The surface this antibody Fv covers is mostly beta-strand, with exposed aromatic side chains bordered by polar and charged residues. It belongs to a cold-shock domain (CSD) containing protein. Every structure and binding outcome here is computed rather than measured.

Target sequence: MIKGTVDRYNEQNGFGFIKSETGENIFVHYTGIEMSGYKSLKPGQEVEFVIVEGQKGPQAARVRPVEQPVAGTTETSEETPNK

Starting binder: VH: EVQLVESGGGLVQPGGSLRLSCAASGFNPIFIIDNWVRQAPGKGLEWVGEIKEPDGIYTTHYAESVKGRFTISRDDSKNSLYLQMNSLKTEDTAVYYCARSYVVSPSGSYTYTYLSPWGQGTTVTVSS VL: DIVMTQTPLSLSVTPGQPASISCKSSQSLLDSSGINYLNWVLQKPGQSPQRLIYEASNRASGVPDRFSGSGSGTDFTLKISRVEAEDVGVYYCMQDYRLLTFGQGTKLEIK

Numbering runs sequentially along each chain and follows no antibody scheme. Binder residues are marked heavy or light, and the others belong to the target.

In the starting model, heavy Ile30, Phe31, Val103 and Tyr112 together cover the target's aromatic patch of Phe15, Phe17, Phe27 and His29. Light Ser33, Ile35 and Glu55 gather around target Arg8, with the glutamate forming a salt bridge. Each step is compared with the parent sequence, the best design so far, and its edits are carried forward only if they improve on it.

Step 1 makes heavy K52R, and what it produces is essentially unaltered predicted binding. The lysine only grazes target Gln12 and Asn13, whereas the arginine lies against Asn13 and hydrogen-bonds to its backbone and side chain. Such bonds may do little more than replace bonds to water. The lysine stays.

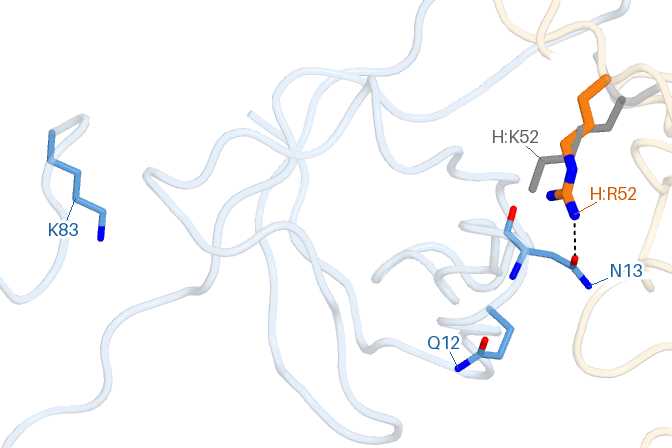
Heavy K52R, with the old side chain in gray, the new one in orange, and target Gln12, Asn13 and Lys83 in blue. Throughout, dashed lines are the polar contacts of just the one model drawn; only those that persist from model to model count as bonds in the text.

In step 2 the binder is modified through heavy D55G and light I35T, and its predicted affinity falls. Glycine cannot make the side-chain hydrogen bond from heavy Asp55 to target Thr31, and threonine offers Arg8 less nonpolar surface than light Ile35. Either loss could matter, but the variant cannot be placed reliably on the target, so its contacts are unknown.

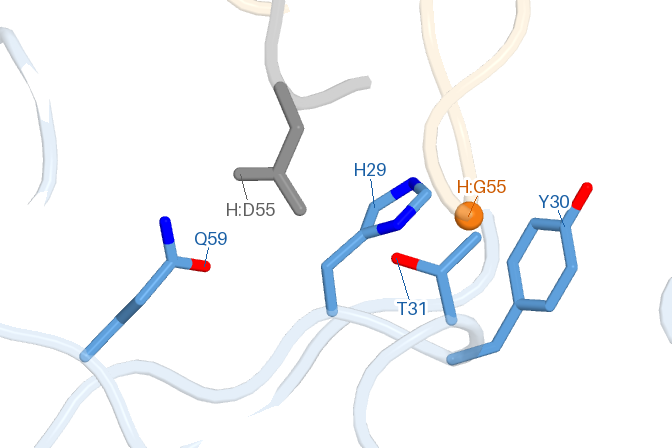
Heavy D55G near target His29, Tyr30 and Thr31, with the variant laid onto the parent's pose.

Step 3, heavy Y110K with light Y97S, is worth a look because it impairs modelled binding. In the parent sequence, heavy Tyr110 brushes target Asn25 and light Tyr97 rests on Gln12. Giving up these broad rings may cost contact surface, though the variant's position is too uncertain to confirm that or to separate the edits.

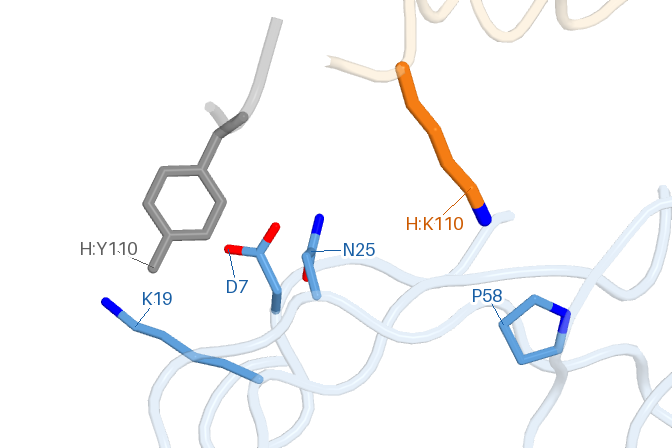
Heavy Y110K near target Lys19, Asn25 and Pro58, with the variant laid onto the parent's pose.

Computed for step 4, heavy Y110T with light R98K: about the same binding. Heavy Thr110 trades the tyrosine's faint contact with target Asn25 for a place against Phe17, and light Lys98 sits more firmly on Gln12 than the arginine does. The closer contacts bring no clear gain, and neither edit is kept.

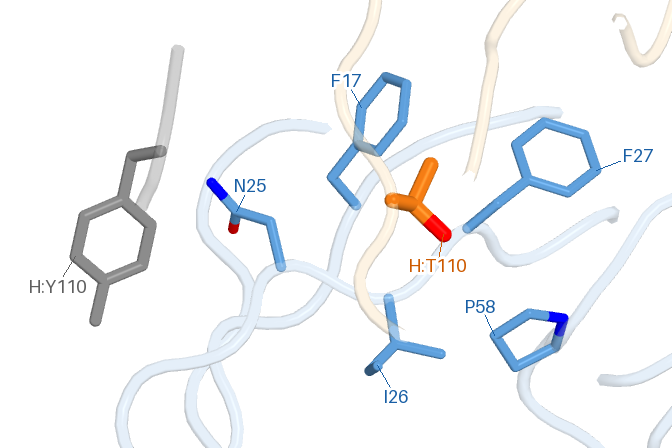
Heavy Y110T near target Phe17, Asn25 and Phe27, with the old binder laid onto the new pose.

What heavy P54F produces in step 5 is tighter predicted binding. The proline, in CDR-H2, hardly reaches target His29, while the phenylalanine lies against Phe27, His29 and Gln59. A large flat ring plausibly suits this site because it buries more of the exposed aromatic patch. Elsewhere, light Tyr37 gains a hydrogen bond to target Arg8. This variant becomes the parent sequence.

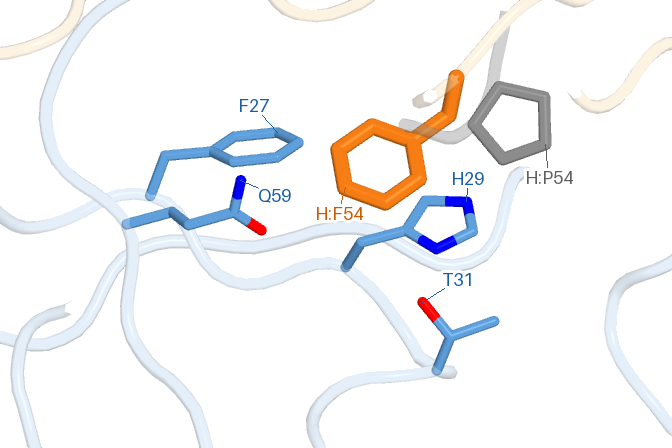
Heavy P54F with target Phe27, His29, Thr31 and Gln59.

Step 6 modifies the binder through heavy P106S and light Y97H, and its predicted affinity rises. Heavy Pro106 has no lasting target contact and the serine just reaches Pro58, while light His97 touches Gln12 less than the tyrosine does.

The more telling changes are nearby in CDR-H3, where heavy Ser105 hydrogen-bonds to the backbone of target Pro58 and heavy Gly108 pairs its backbone with that of Asn25. Light Tyr37 loses its bond to target Arg8. Removing the proline's constraint may let the loop settle, but the edits are not tested separately. Both enter the parent sequence.

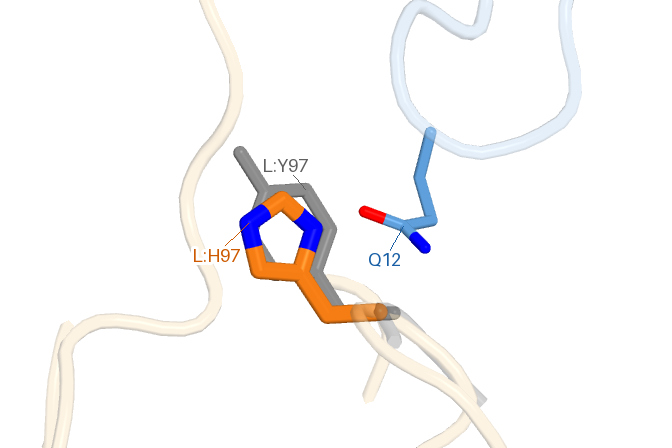
Light Y97H with target Gln12.

Step 7, light R98K alone, deserves a look because it hardly moves predicted binding. In this parent the arginine rests on target Gln12 and the lysine only skims it. The positive charge is preserved, and the closeness of this contact seems to matter little.

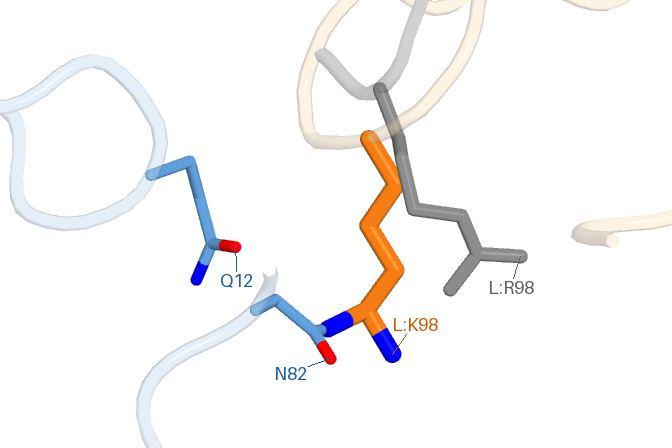
Light R98K with target Gln12 and Asn82.

Computed for step 8, heavy Y112F with light S33A: much weaker binding. Either ring at heavy 112 lies on target Phe15. Light Ser33 sits against Arg8 and hydrogen-bonds to the Tyr9 backbone, whereas alanine, lacking the hydroxyl, makes only glancing contacts. Heavy Ser105 and Tyr114 lose their bonds to target Pro58 and Arg8. Light Ser32 gains a bond to Glu11, but light Asp31 comes close to that like charge. The lost serine hydroxyl is a plausible cause, although the heavy edit may contribute.

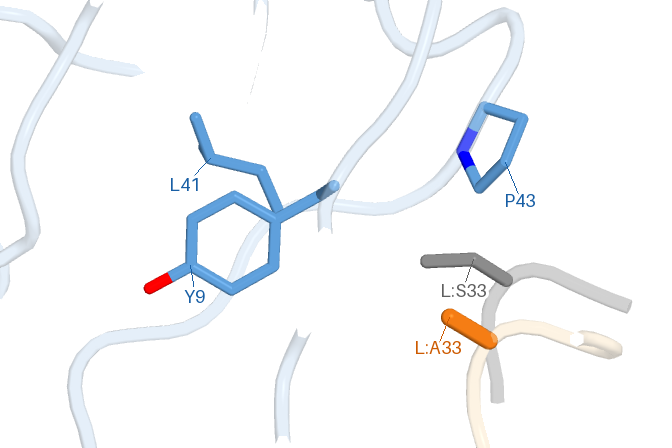
Light S33A near target Tyr9, Leu41 and Pro43, with the old binder laid onto the new pose.

What heavy Y112W and light H97Y produce in step 9 is largely unaltered predicted binding. Tryptophan covers target Phe15 as the tyrosine does, and the restored light Tyr97 leans more fully on Gln12 than histidine. Both sites appear to accept different rings, and the parent sequence stands.

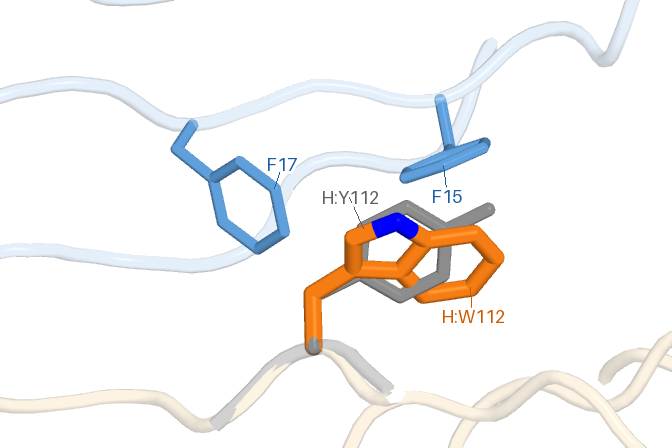
Heavy Y112W with target Phe15 and Phe17.

In step 10 the binder is changed through heavy Y110L and light I35Q, and its expected affinity falls. The leucine keeps the tyrosine's contacts with target Phe17 and Asn25 and adds Ile26 and Phe27. The glutamine gives up the isoleucine's hold on Arg8 and merely brushes Tyr9. The binder shifts, drawing heavy Asn28 and Ile30 off target Lys56 and breaking the bond from heavy Ser105 to Pro58. These losses seem to outweigh the local gain.

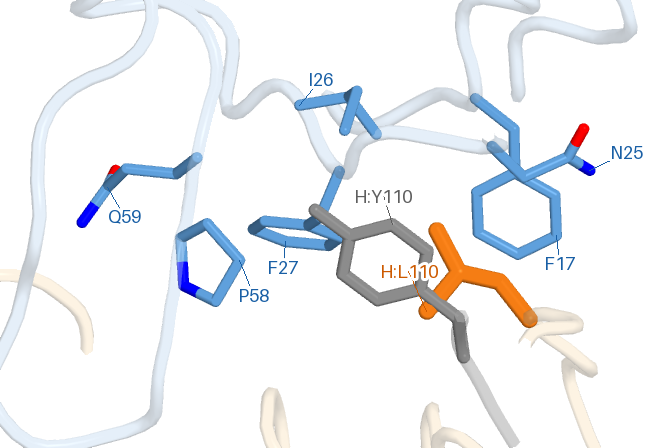
Heavy Y110L with target Phe17, Asn25, Ile26 and Phe27.

Step 11, heavy F54L, merits attention because it impairs predicted binding. Leucine retains target His29 but loses the ring's contacts with Phe27 and Gln59. New contacts form with target Gln55 and Gly57, while heavy Ser105 loses its bond to Pro58. Hydrophobic character alone apparently cannot replace the reach and flat face of phenylalanine.

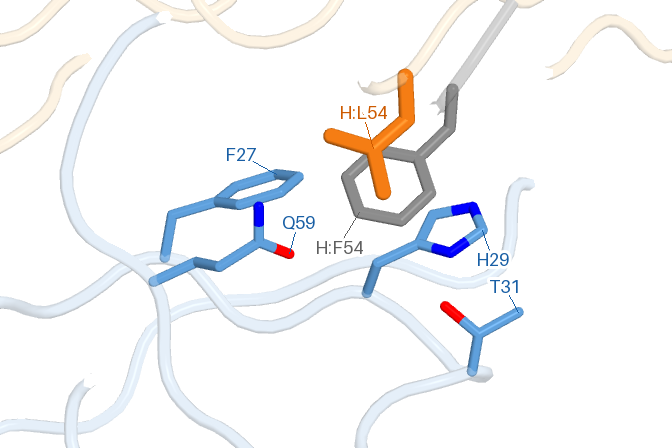
Heavy F54L with target Phe27, His29, Thr31 and Gln59.

Computed for step 12, heavy I30L: weaker binding. Both isomers lie against target Phe27 and Lys56, so the local contacts do not explain the result. The bond from heavy Ser105 to the Pro58 backbone disappears, which may mean that side-chain branching in CDR-H1 influences how CDR-H3 sits.

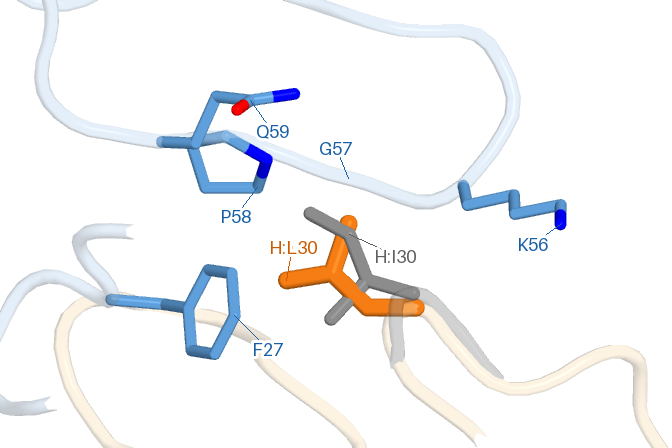
Heavy I30L with target Phe27, Lys56 and Pro58.

What heavy N28T and heavy Y110T produce in step 13 is tighter predicted binding. Heavy 28 rests on target Lys56 before and after. At heavy 110, a tyrosine lying on Phe17 and Asn25 gives way to a threonine that meets Phe17 and Phe27 and hydrogen-bonds to the Asn25 backbone, while heavy Gly108 loses its own bond there.

Threonine, with a methyl group and a hydroxyl, seems suited to a site that offers both rings and backbone. Still, the same edit brings no gain in the setting of step 4, so the credit stays with the pair. Both join the parent sequence.

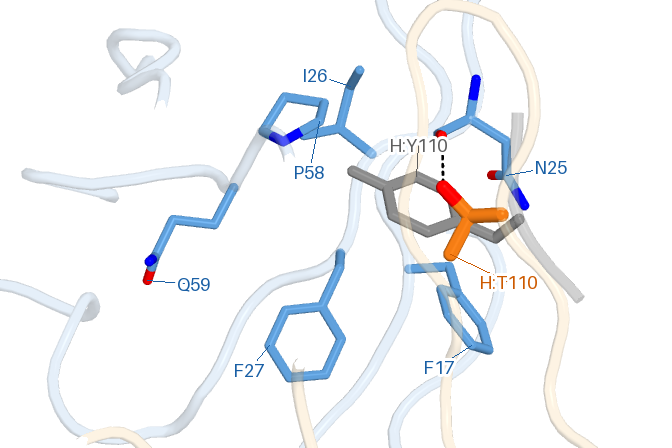
Heavy Y110T with target Phe17, Asn25, Ile26 and Phe27.

Step 14 modifies the binder through heavy V103M, and its predicted affinity falls sharply. The valine nestles among target Phe15, Phe17 and Phe27, whereas methionine leaves Phe15 and extends to Lys56. The binder moves, and despite some new contacts, heavy Thr28, Ile30 and Phe31 lose target Lys56, Phe27 and Phe15, respectively. The longer side chain probably does not fit the space that valine fills.

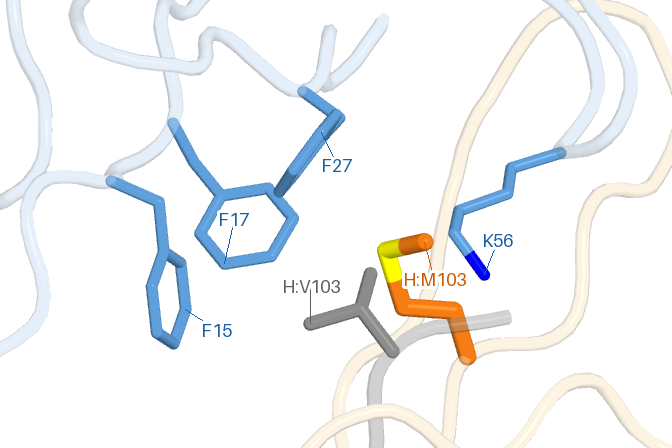
Heavy V103M with target Phe15, Phe17, Phe27 and Lys56.

Step 15, heavy F54A, is worth examining because it greatly impairs modelled binding. Where the ring spans target Phe27, His29 and Gln59, a methyl group scarcely reaches His29 and Thr31. The binder repositions, and heavy Phe31 comes away from Phe15, Phe27 and His29. This suggests that heavy Phe54 also helps hold that neighboring ring on the patch.

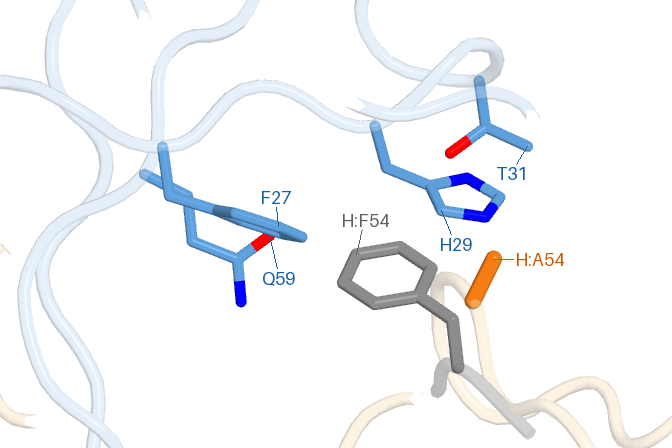
Heavy F54A with target Phe27, His29, Thr31 and Gln59.

Computed for step 16, heavy I57P with light S32V: much weaker binding. The proline loses the isoleucine's slight contact with target Tyr30 and Thr31. Light Ser32 sits against Pro43, while valine only grazes Pro43 and Tyr9. The binder shifts, and heavy Thr28, Ile30 and Phe31 all lose contacts. Proline may distort CDR-H2, or valine may fit poorly in CDR-L1, and this pair cannot tell us which.

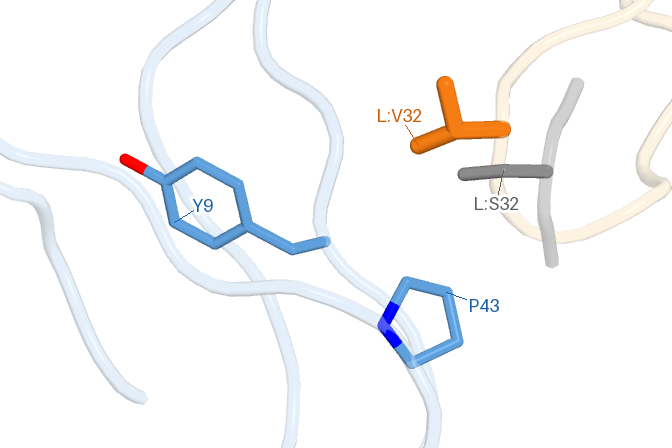
Light S32V with target Tyr9 and Pro43.

What heavy E53D and light R98W produce in step 17 is about the same predicted binding. The shorter aspartate loses the glutamate's marginal contact with target Lys56, and tryptophan lies on Gln12, which the arginine here hardly meets. Both effects may be small, or they may cancel. Neither edit is kept.

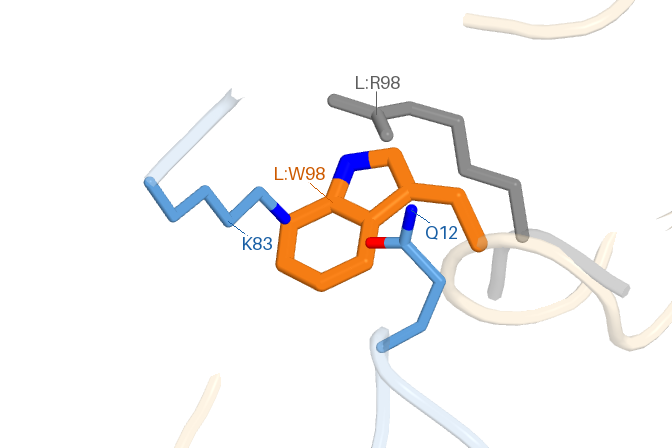
Light R98W with target Gln12 and Lys83.

In step 18 the binder is modified through heavy F54L and heavy Y114F, and its predicted affinity falls steeply. Leucine contacts target Phe15 and His29 but gives up Phe27 and Gln59. Without its hydroxyl, heavy 114 loses the hydrogen bond to Arg8 and keeps no stable contact. The binder shifts, gaining bonds to target Asn25 but parting heavy Val103 from Phe15 and heavy Ser105 from Pro58. The drop exceeds that of heavy F54L alone, which suggests the hydroxyl matters, although the parent sequences differ.

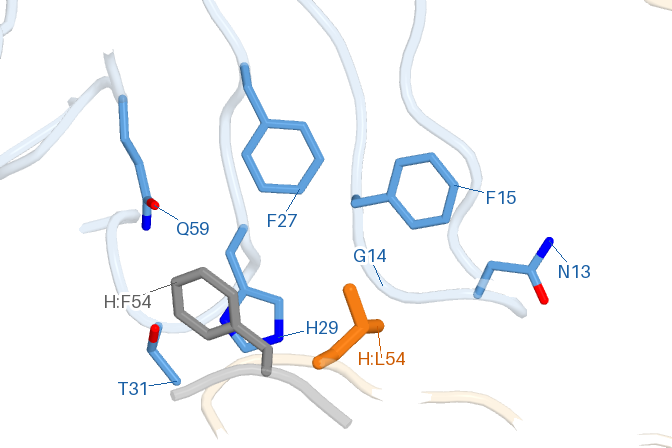
Heavy F54L with target Phe15, Phe27, His29 and Gln59.

The best design overall is that of step 13, carrying heavy N28T, P54F, P106S and Y110T with light Y97H. It is predicted to bind far better than the start, and its interface is modelled with moderate confidence.

Its sequence: VH: EVQLVESGGGLVQPGGSLRLSCAASGFTPIFIIDNWVRQAPGKGLEWVGEIKEFDGIYTTHYAESVKGRFTISRDDSKNSLYLQMNSLKTEDTAVYYCARSYVVSSSGSTTYTYLSPWGQGTTVTVSS VL: DIVMTQTPLSLSVTPGQPASISCKSSQSLLDSSGINYLNWVLQKPGQSPQRLIYEASNRASGVPDRFSGSGSGTDFTLKISRVEAEDVGVYYCMQDHRLLTFGQGTKLEIK

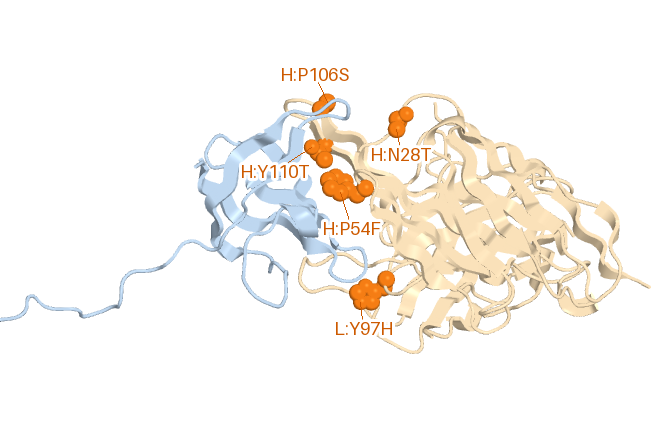
The whole final complex, with the target in pale blue, the binder in pale orange, and side chains that differ from the start as orange spheres.

Against this target, the predictions favor a closely fitted nonpolar cover for Phe15, Phe17, Phe27 and His29. Single edits give the clearest evidence: an aromatic ring at heavy 54, a compact valine at heavy 103, and isoleucine over leucine at heavy 30. Heavy Phe31 and a ring at heavy 112 complete the cover. Paired edits lend more tentative support to threonine at heavy 28 and 110 and serine at heavy 106, with CDR-H3 hydrogen-bonding to the target backbone at Asn25 and Pro58.

Around target Arg8 and Tyr9, the models favor keeping the hydroxyls of light Ser33 and heavy Tyr114 and the nonpolar side chain of light Ile35, again judging from paired edits. The salt bridge from light Glu55 is present but untested. Heavy 52 and light 98, near target Gln12 and Asn13, tolerate the changes tried without rewarding them.

The predictions argue against shrinking heavy 54, lengthening heavy 103 or stripping away the partners of target Arg8. They also suggest caution with glycine at heavy 55, proline at heavy 57, lysine or leucine at heavy 110, valine at light 32 and serine at light 97, each seen only in a pair that fares worse. Added contacts appear most useful when the rest of the binder stays seated on the aromatic patch.